# Designing a minibinder against phosphoribosylformylglycinamidine synthase

The target is bacterial phosphoribosylformylglycinamidine synthase; the sequence shown may be one domain of it.

Target sequence: MTSGQQTWRIEIINRDDVVDAIGDGLCDDITDLGIRGIEKARYVRLYALQGDLSEQEVDTVAAQLLADPVTQNYRYHQDGSLDAEAGQWSVEVWFRPGVTDAAGDTTMKGVRDLGISGITAAETGRGYIISGRVTKEQVDMICRRLLANDVIERYQYYIGV

Starting binder, 73 residues: GLTPAEEAIEMLRDVIEEYLEEKGKTIAEFGSELEISEDAAVKLLYEDVKDLDGVSKKTLKRASRIVNAQANQ

In silico complex, binder last:
Amino acid sequence: MTSGQQTWRIEIINRDDVVDAIGDGLCDDITDLGIRGIEKARYVRLYALQGDLSEQEVDTVAAQLLADPVTQNYRYHQDGSLDAEAGQWSVEVWFRPGVTDAAGDTTMKGVRDLGISGITAAETGRGYIISGRVTKEQVDMICRRLLANDVIERYQYYIGV
Amino acid sequence: GLTPAEEAIEMLRDVIEEYLEEKGKTIAEFGSELEISEDAAVKLLYEDVKDLDGVSKKTLKRASRIVNAQANQ
Repeated sequence: MTSGQQTWRIEIINRDDVVDAIGDGLCDDITDLGIRGIEKARYVRLYALQGDLSEQEVDTVAAQLLADPVTQNYRYHQDGSLDAEAGQWSVEVWFRPGVTDAAGDTTMKGVRDLGISGITAAETGRGYIISGRVTKEQVDMICRRLLANDVIERYQYYIGV
Repeated sequence: GLTPAEEAIEMLRDVIEEYLEEKGKTIAEFGSELEISEDAAVKLLYEDVKDLDGVSKKTLKRASRIVNAQANQ
């Protein structure tokens, strides 16, 4: 379908030489749960944009609205999920349908203020890349105990290959 | 021993088997979801991880995403 309804993912992550306080704090919290195999956790800010959007428009949104050009890198794609290297876990946390996403509403306004009128929805989420000897059961416990409020949020995870 | 990539495939297989049991799906149905042949799906699940030359990395990534979607539904 080449009509106007596409979904784009934008992923925002700190540069390697910038401290990842959220990721570092998560790694400490995972250790405190007794998950001794944890080695590293990295935070990724996630945006899902829907609409009649060109790649150039998505790049403009990422570069000019969403990412801090000094401290952050960004990437975008239409593949639907946060990628992870072999052996790492990819975790995504999103609001459940019907829950107000205030940051998403702010994103919608910002995108339209850039003159990008084809956007129809924006959602925000939290991504985590978890490295180490961590089992599926342990990742699920991390999500349930540390990452997601099950009342208003949903999560998904997969092992990178 | 196994490389990290090979260990990840072994973990993925465990998750795939759980998914198929939970959803009541056959290997052939899983192959259809991945847009691969039943023979390729059988290799993905059971072939020695050092001999997976018929299974692409794209297929492995797609499988991982399918079987783990929406974990707290």

All structures and binding outcomes here are computed, not measured: a model's confidence in each interface stands in for affinity.

## Trial 1: Q70L and N72H

Q70L and N72H both fall in the binder's C-terminal loop, and together they bring a predicted loss of affinity against the starting design. Gln70 only grazes the target's Tyr155 and Gln156, but Asn72 is busy: its side chain hydrogen-bonds to Asp150 and to the backbone of Glu153 and Tyr155, while its own backbone bonds to Arg96. The model does not settle on a placement for Leu70 or His72, so their contacts are unknown. A likely reason is that His, with a different size and shape, cannot replace Asn's set of hydrogen bonds. The starting design remains the running best.

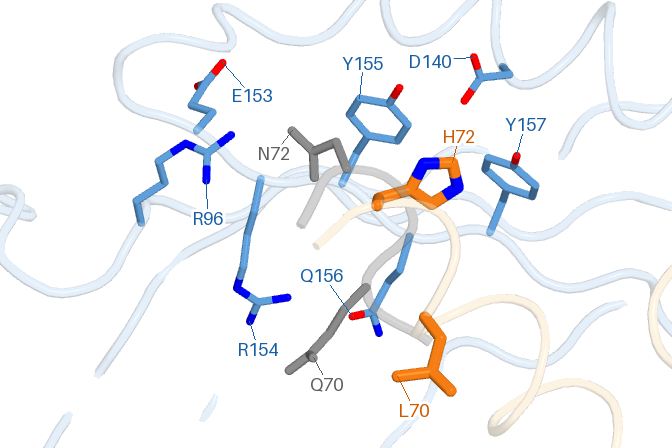
Close-up of Q70L and N72H in the binder, old side chains gray and new ones orange, with target residues including Arg96, Glu153, Tyr155 and Gln156 in blue. Each close-up shows one of several predicted models, with close polar atoms joined by dashes; the description keeps to bonds found in a majority of the models.

## Trial 2: M11I, V15I and A40E

M11I and V15I sit on helix 1, A40E on helix 3, and with all three in place predicted affinity increases. Met11 packs against the target's Trp89 and Ile159; Ile11 keeps only Trp89. Residue 15 lies against the target's Lys136 as either Val or Ile, and residue 40 has no steady target contact before or after. Arg65 on helix 4 also loses a hydrogen bond to Tyr158. The contacts therefore do not explain the gain, and the trial cannot say which mutation matters. This triple mutant becomes the running best.

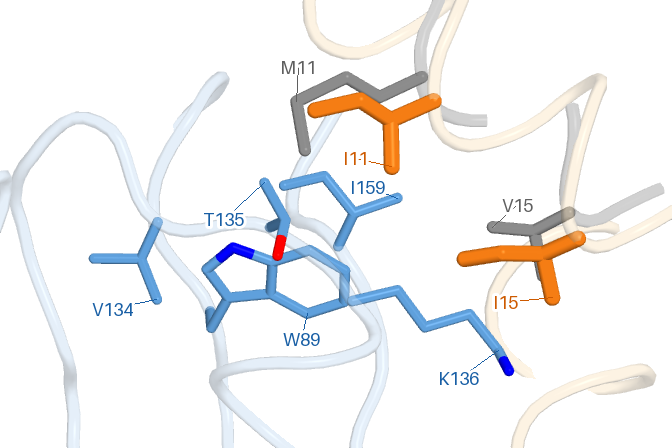
Close-up of M11I and V15I, with the target's Trp89, Lys136 and Ile159 among the residues drawn.

## Trial 3: L60H, R65K and A71S

L60H and R65K on helix 4, combined with A71S in the C-terminal loop, lower predicted affinity relative to the running best. His60 still packs on the target's Val161, as Leu60 does. Lys65 keeps Arg65's salt bridge with Asp83 and hydrogen bond to Ser81, and adds packing on Tyr158. Ser71 gives up Ala71's contact with Tyr157, stays against Tyr155 and hydrogen-bonds to Asp140. With so much preserved, the loss is not obvious from the contacts; one possibility is that polar His suits greasy Val161 less well than Leu. The running best does not change.

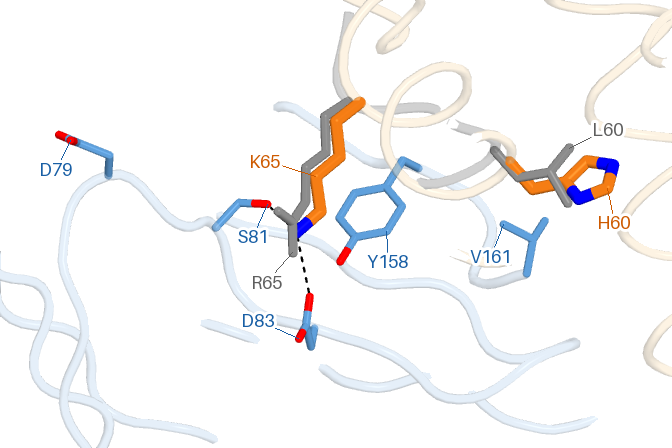
Close-up of L60H and R65K, with the target's Ser81, Asp83, Tyr158 and Val161 among the residues drawn.

## Trial 4: K61I and R65W

Two basic residues of helix 4 are replaced by K61I and R65W, a pair predicted to be damaging. Lys61 and Arg65 each form a salt bridge with the target's Asp83, and Arg65 also hydrogen-bonds to Ser81. Ile61 merely brushes Val161, and Trp65 packs on Tyr158. Asn72 loses its packing on Arg154 as well. The plainest inference is that an uncharged pair leaves acidic Asp83 without a partner, though the trial does not separate the two positions. The running best stands.

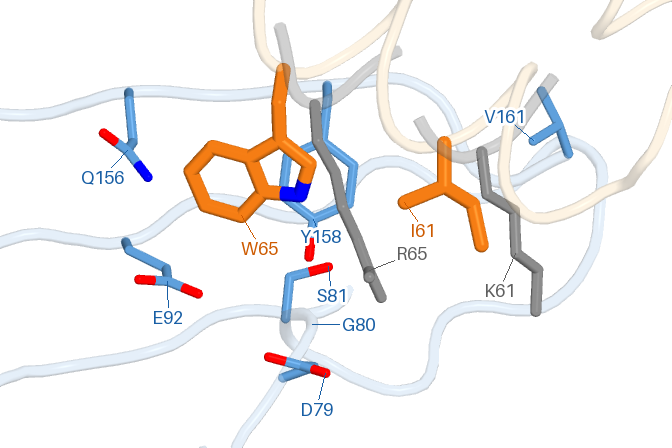
Close-up of K61I and R65W, with the target's Ser81, Tyr158 and Val161 among the residues drawn.

## Trial 5: A71S

A71S, alone this time, is predicted to be tolerated: affinity comes out about level with the running best. Ala71, in the C-terminal loop, packs on the target's Tyr155 and Tyr157. Ser71 keeps Tyr155, drops Tyr157 and gains a hydrogen bond to Asp140. Ser is nearly as small as Ala, so a modest trade of contacts with little net effect is plausible. The result also suggests that the loss in trial 3 owes more to L60H, R65K or their combination than to A71S. The mutation is not carried forward.

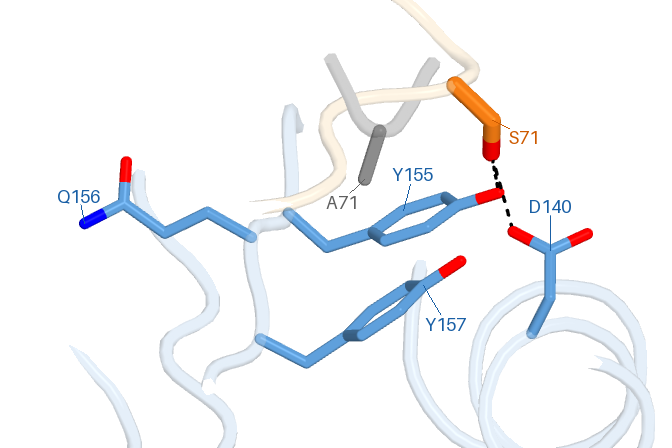
Close-up of A71S, with the target's Asp140, Tyr155, Gln156 and Tyr157 drawn.

## Trial 6: A5V and L12F

A5V and L12F both enlarge side chains on helix 1, and the result is a large predicted loss. Ala5 only skims the target's Ala86, whereas Leu12 packs on Ile159 and Val161. Neither Val5 nor Phe12 is placed reliably by the model, so what they touch is uncertain. Phe's rigid aromatic ring may not fit where flexible Leu does, but A5V is not ruled out as a contributor. The running best is kept.

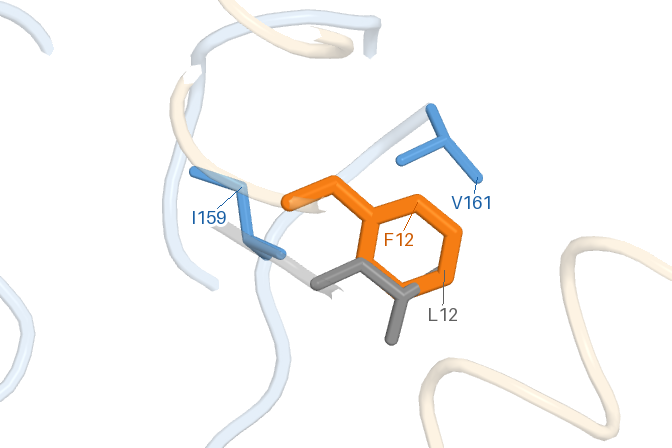
Close-up of L12F, with the target's Ile159 and Val161 drawn.

## Trial 7: L12A, K61Y and S64R

L12A on helix 1 joins K61Y and S64R on helix 4, and predicted affinity decreases sharply. In the running best, Leu12 packs on the target's Ile159 and Val161, Lys61 forms a salt bridge with Asp83, and the side chain of Ser64 hydrogen-bonds to the backbone of Ile159. The model finds no dependable position for any of the three replacements. Ala is probably too short to fill Leu12's place, while Arg is far bulkier than Ser; the blame cannot be divided. The running best is unchanged.

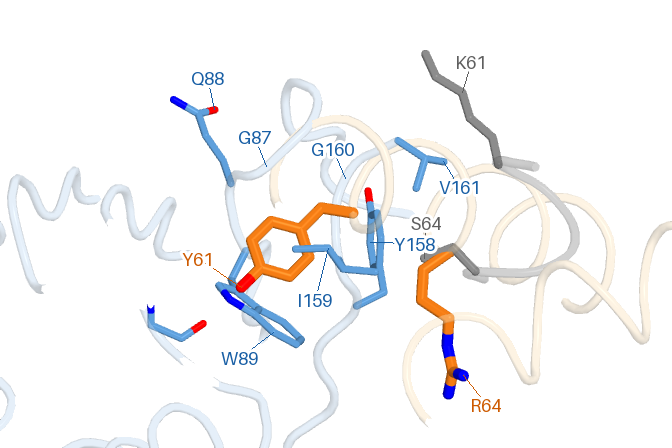
Close-up of K61Y and S64R, laid onto the earlier design's pose, with the target's Trp89, Tyr158, Ile159 and Val161 among the residues drawn.

## Trial 8: I11L, K61R and N68T

I11L on helix 1, K61R on helix 4 and N68T in the C-terminal loop leave predicted affinity roughly where it was. Leu11 packs on the target's Ile159 where Ile11 packs on Trp89. Arg61 maintains Lys61's salt bridge with Asp83. Thr68 extends Asn68's packing on Tyr158 to Lys136 and Tyr157, and its side chain hydrogen-bonds to the backbone of Tyr157. The first two swaps conserve greasiness and charge, which fits a neutral result, but the extra contacts of Thr68 bring no visible gain. The running best remains in place.

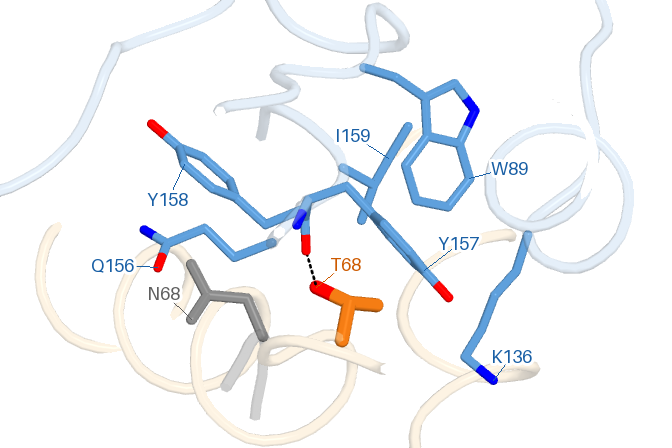
Close-up of N68T, with the target's Lys136, Gln156, Tyr157 and Tyr158 among the residues drawn.

## Trial 9: I15T and N72D

I15T on helix 1 and N72D in the C-terminal loop produce a large predicted loss. Thr15 still packs on the target's Lys136, as Ile15 does. At position 72, Asp makes a salt bridge with Arg96 but loses Asn's hydrogen bonds to Asp150 and to the backbone of Glu153 and Tyr155, along with its packing on Arg154 and Tyr155. Leu12 also loses Val161. Asp's negative charge probably sits poorly near Asp150 and Glu153, although I15T may contribute. Neither mutation is kept.

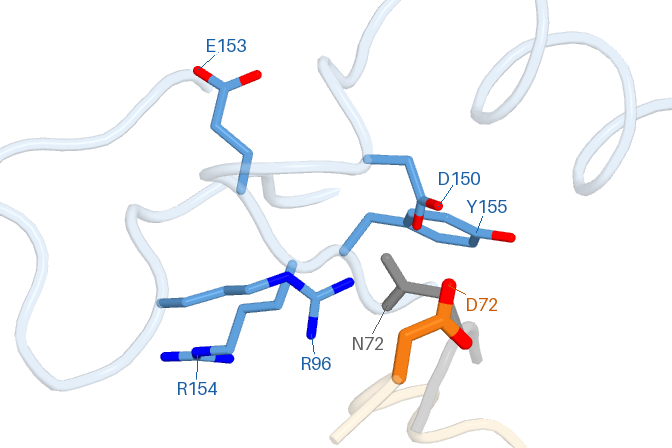
Close-up of N72D, with the target's Arg96, Asp150, Glu153, Arg154 and Tyr155 drawn.

## Trial 10: L12W and I15K

L12W and I15K, both on helix 1, are together predicted to be highly damaging. Leu12 packs on the target's Ile159 and Val161, and Ile15 on Lys136. The modelled positions of Trp12 and Lys15 are too uncertain to yield contacts. Trp is much larger than Leu, and Lys15 would bring a positive charge towards Lys136; either could plausibly hurt. The running best carries on as before.

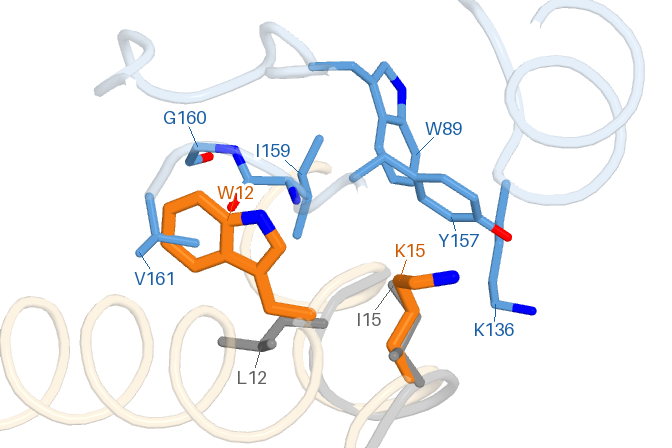
Close-up of L12W and I15K, laid onto the earlier design's pose, with the target's Trp89, Lys136, Ile159 and Val161 among the residues drawn.

## Trial 11: S64I and N68Y

For S64I on helix 4 and N68Y in the C-terminal loop, the prediction is a steep drop in affinity. Ser64's side chain hydrogen-bonds to the backbone of the target's Ile159, and Asn68 packs on Tyr158. No trustworthy placement emerges for Ile64 or Tyr68. Ile cannot make a side-chain hydrogen bond, so the loss of Ser64's bond is one likely cause; the bulk of Tyr68 is another. The running best holds.

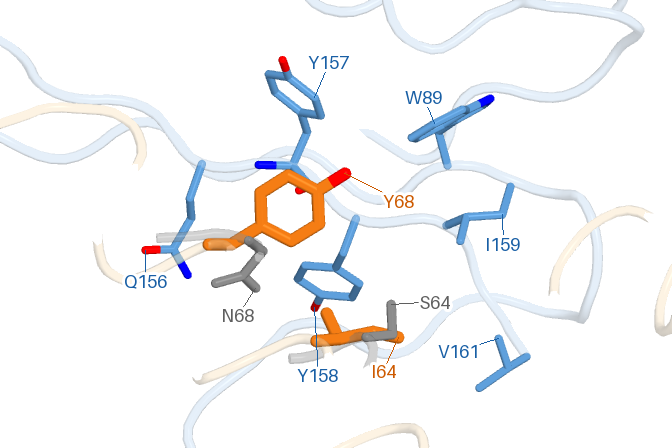
Close-up of S64I and N68Y, with the target's Tyr157, Tyr158, Ile159 and Val161 among the residues drawn.

## Trial 12: A69V and A71S

A69V and A71S, two positions apart in the C-terminal loop, give a large predicted gain. Ala69 has no steady target contact, whereas Val69 packs on the target's Tyr157 and pairs with it backbone to backbone. Ser71 keeps Ala71's packing on Tyr155, loses that on Tyr157, and hydrogen-bonds to Tyr155's backbone through both its own backbone and its side chain. Arg65 regains its bond to Tyr158, while Asn68 loses packing there and Asn72 loses its bonds to Asp150 and Glu153. The new backbone bonds probably help anchor the loop. Since A71S alone is neutral in trial 5, the gain appears to need A69V, by itself or with Ser71. Both mutations enter the running best.

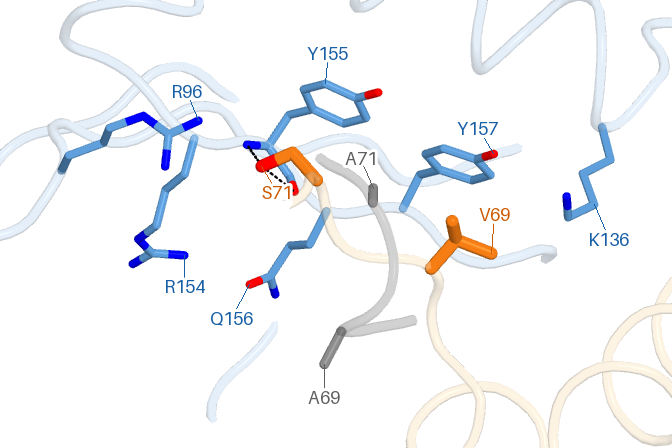
Close-up of A69V and A71S, with the target's Arg154, Tyr155, Gln156 and Tyr157 among the residues drawn.

## Trial 13: A8V, K61G and S71I

A8V on helix 1, K61G on helix 4 and S71I in the C-terminal loop cut predicted affinity heavily. Val8 packs on the target's Gly87, Ile159 and Val161, where Ala8 reaches only Ile159, yet Leu12 loses its packing on those last two. Gly61 has no side chain to offer Asp83. Ile71 drops Ser71's hydrogen bonds to Tyr155 and makes only passing contact nearby. Ile's inability to form the side-chain bond is one plausible cause among several. The running best stays put.

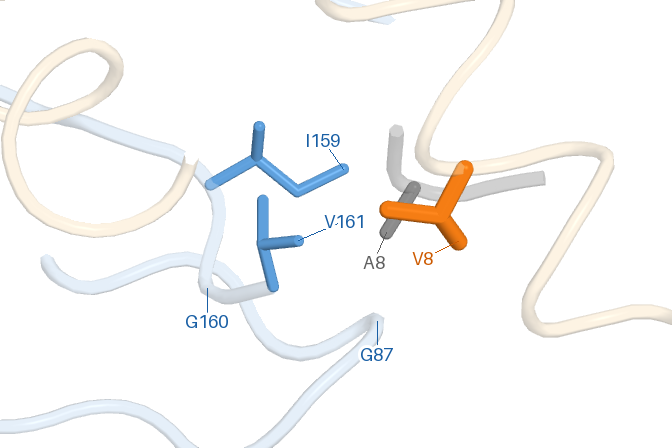
Close-up of A8V, with the target's Gly87, Ile159, Gly160 and Val161 drawn.

## Trial 14: E7D and E18K

E7D and E18K alter two acidic residues of helix 1, with a large predicted loss. Glu7 forms a salt bridge with the target's Arg133, and Glu18 one with Lys136. The shorter Asp7 has no steady contact, and Lys18 scarcely meets Glu137. Arg65 also loses its bond to Tyr158, despite some new contacts in the C-terminal loop. Placing Lys near Lys136 replaces attraction with likely repulsion, but the share due to E7D is unknown. The running best is retained.

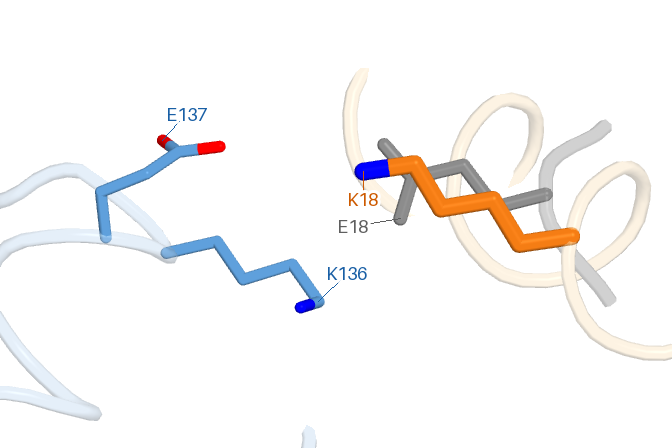
Close-up of E18K, with the target's Lys136 and Glu137 drawn.

## Trial 15: S71D

S71D, a single mutation in the C-terminal loop, is predicted to be strongly damaging. Ser71 pairs backbone to backbone with the target's Tyr155 and adds a side-chain bond to the same residue's backbone. Asp71 still packs on Tyr155, but those hydrogen bonds are gone and its negative charge lies close to Asp150. Repulsion between the two acids is a reasonable explanation. The running best keeps Ser71.

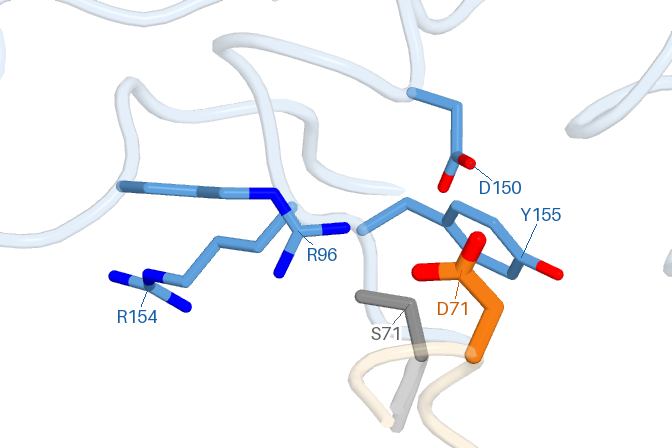
Close-up of S71D, with the target's Arg96, Asp150, Arg154 and Tyr155 drawn.

## Trial 16: N68R

N68R, also a lone mutation in the C-terminal loop, is predicted to be advantageous. Asn68 has only glancing contact with the target's Gln156, Tyr157 and Tyr158, while Arg68 hydrogen-bonds to Gln156. Elsewhere, Arg65 loses its bond to Ser81. Arg's longer polar side chain probably makes better use of this spot than Asn does. N68R joins the running best.

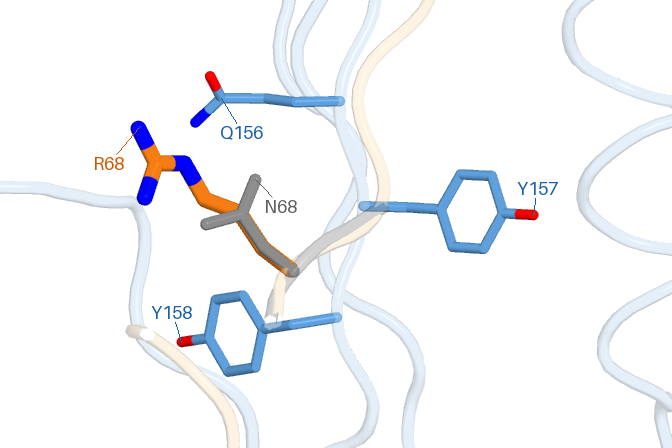
Close-up of N68R, with the target's Gln156, Tyr157 and Tyr158 drawn.

## Trial 17: E7K, L12M and I15L

E7K, L12M and I15L all lie on helix 1, and jointly they make next to no difference to predicted affinity. Lys7 loses Glu7's salt bridge with the target's Arg133. Met12 keeps Val161 but not Ile159, and Leu15 keeps Lys136 but not Trp89. Arg68 exchanges its bond to Gln156 for packing on Tyr158. Met and Leu remain greasy and of similar size to the residues they replace, which may be why the interface copes. The running best is left as it was.

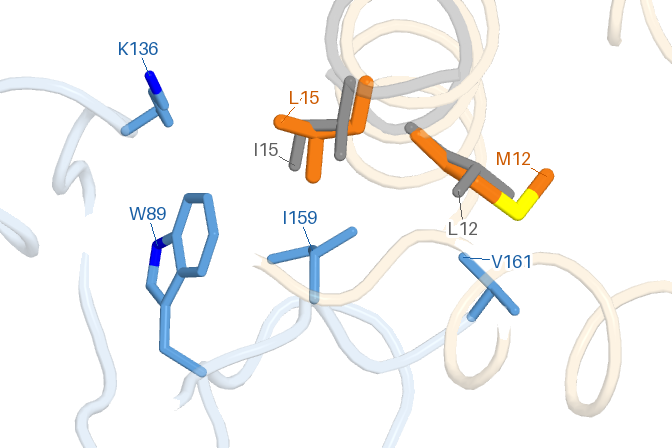
Close-up of L12M and I15L, with the target's Trp89, Lys136, Ile159 and Val161 drawn.

## The final design

The overall best is the design from trial 16, carrying M11I, V15I, A40E, N68R, A69V and A71S. Its predicted affinity is far above that of the starting design, and its modelled interface is confident.

Final binder: GLTPAEEAIEILRDIIEEYLEEKGKTIAEFGSELEISEDEAVKLLYEDVKDLDGVSKKTLKRASRIVRVQSNQ

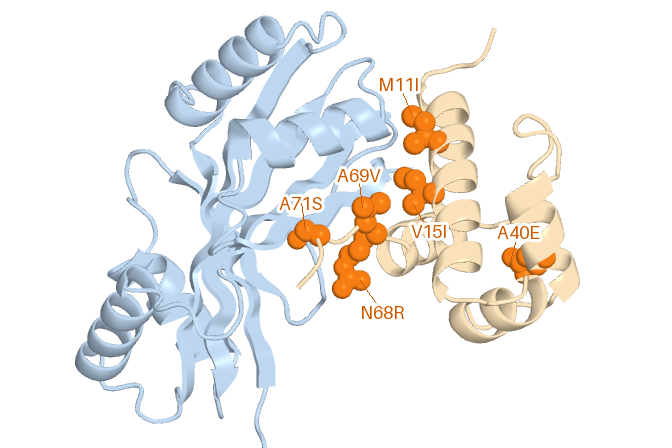
The whole final complex, target pale blue and binder pale orange, with the side chains that differ from the start as orange spheres.

## What this target wants from a binder

The predictions favor a greasy face on helix 1. Leu12 looks central, against the target's Ile159 and Val161: Ala, Phe and Trp all appear in heavily losing combinations, while Met appears in a neutral one. Positions 11 and 15 seem to accept Ile or Leu near Trp89, Ile159 and Lys136; Thr and Lys at 15 appear only in losing company. Glu18 suits Lys136, and Lys there is best avoided. Glu7's bridge to Arg133 looks less essential, since a combination without it holds level.

On helix 4, the predictions favor Leu60 against Val161, a small Ser64 that can bond to Ile159's backbone, and basic residues at 61 and 65 facing Asp83. These preferences rest on combined mutations, so they are provisional.

The C-terminal loop has the clearest lessons. Arg68 is favored on its own evidence. Val69 with Ser71 is favored as a pair, bonding to the backbones of Tyr157 and Tyr155. Asp71 is clearly disfavored, and Ile71 probably is too. Asn72 seems worth keeping, as neither His nor Asp does well there, though both were tried alongside other changes. Overall, it is best to avoid added negative charge near Asp150, positive charge near Lys136, and large side chains in place of Leu12 or Ser64.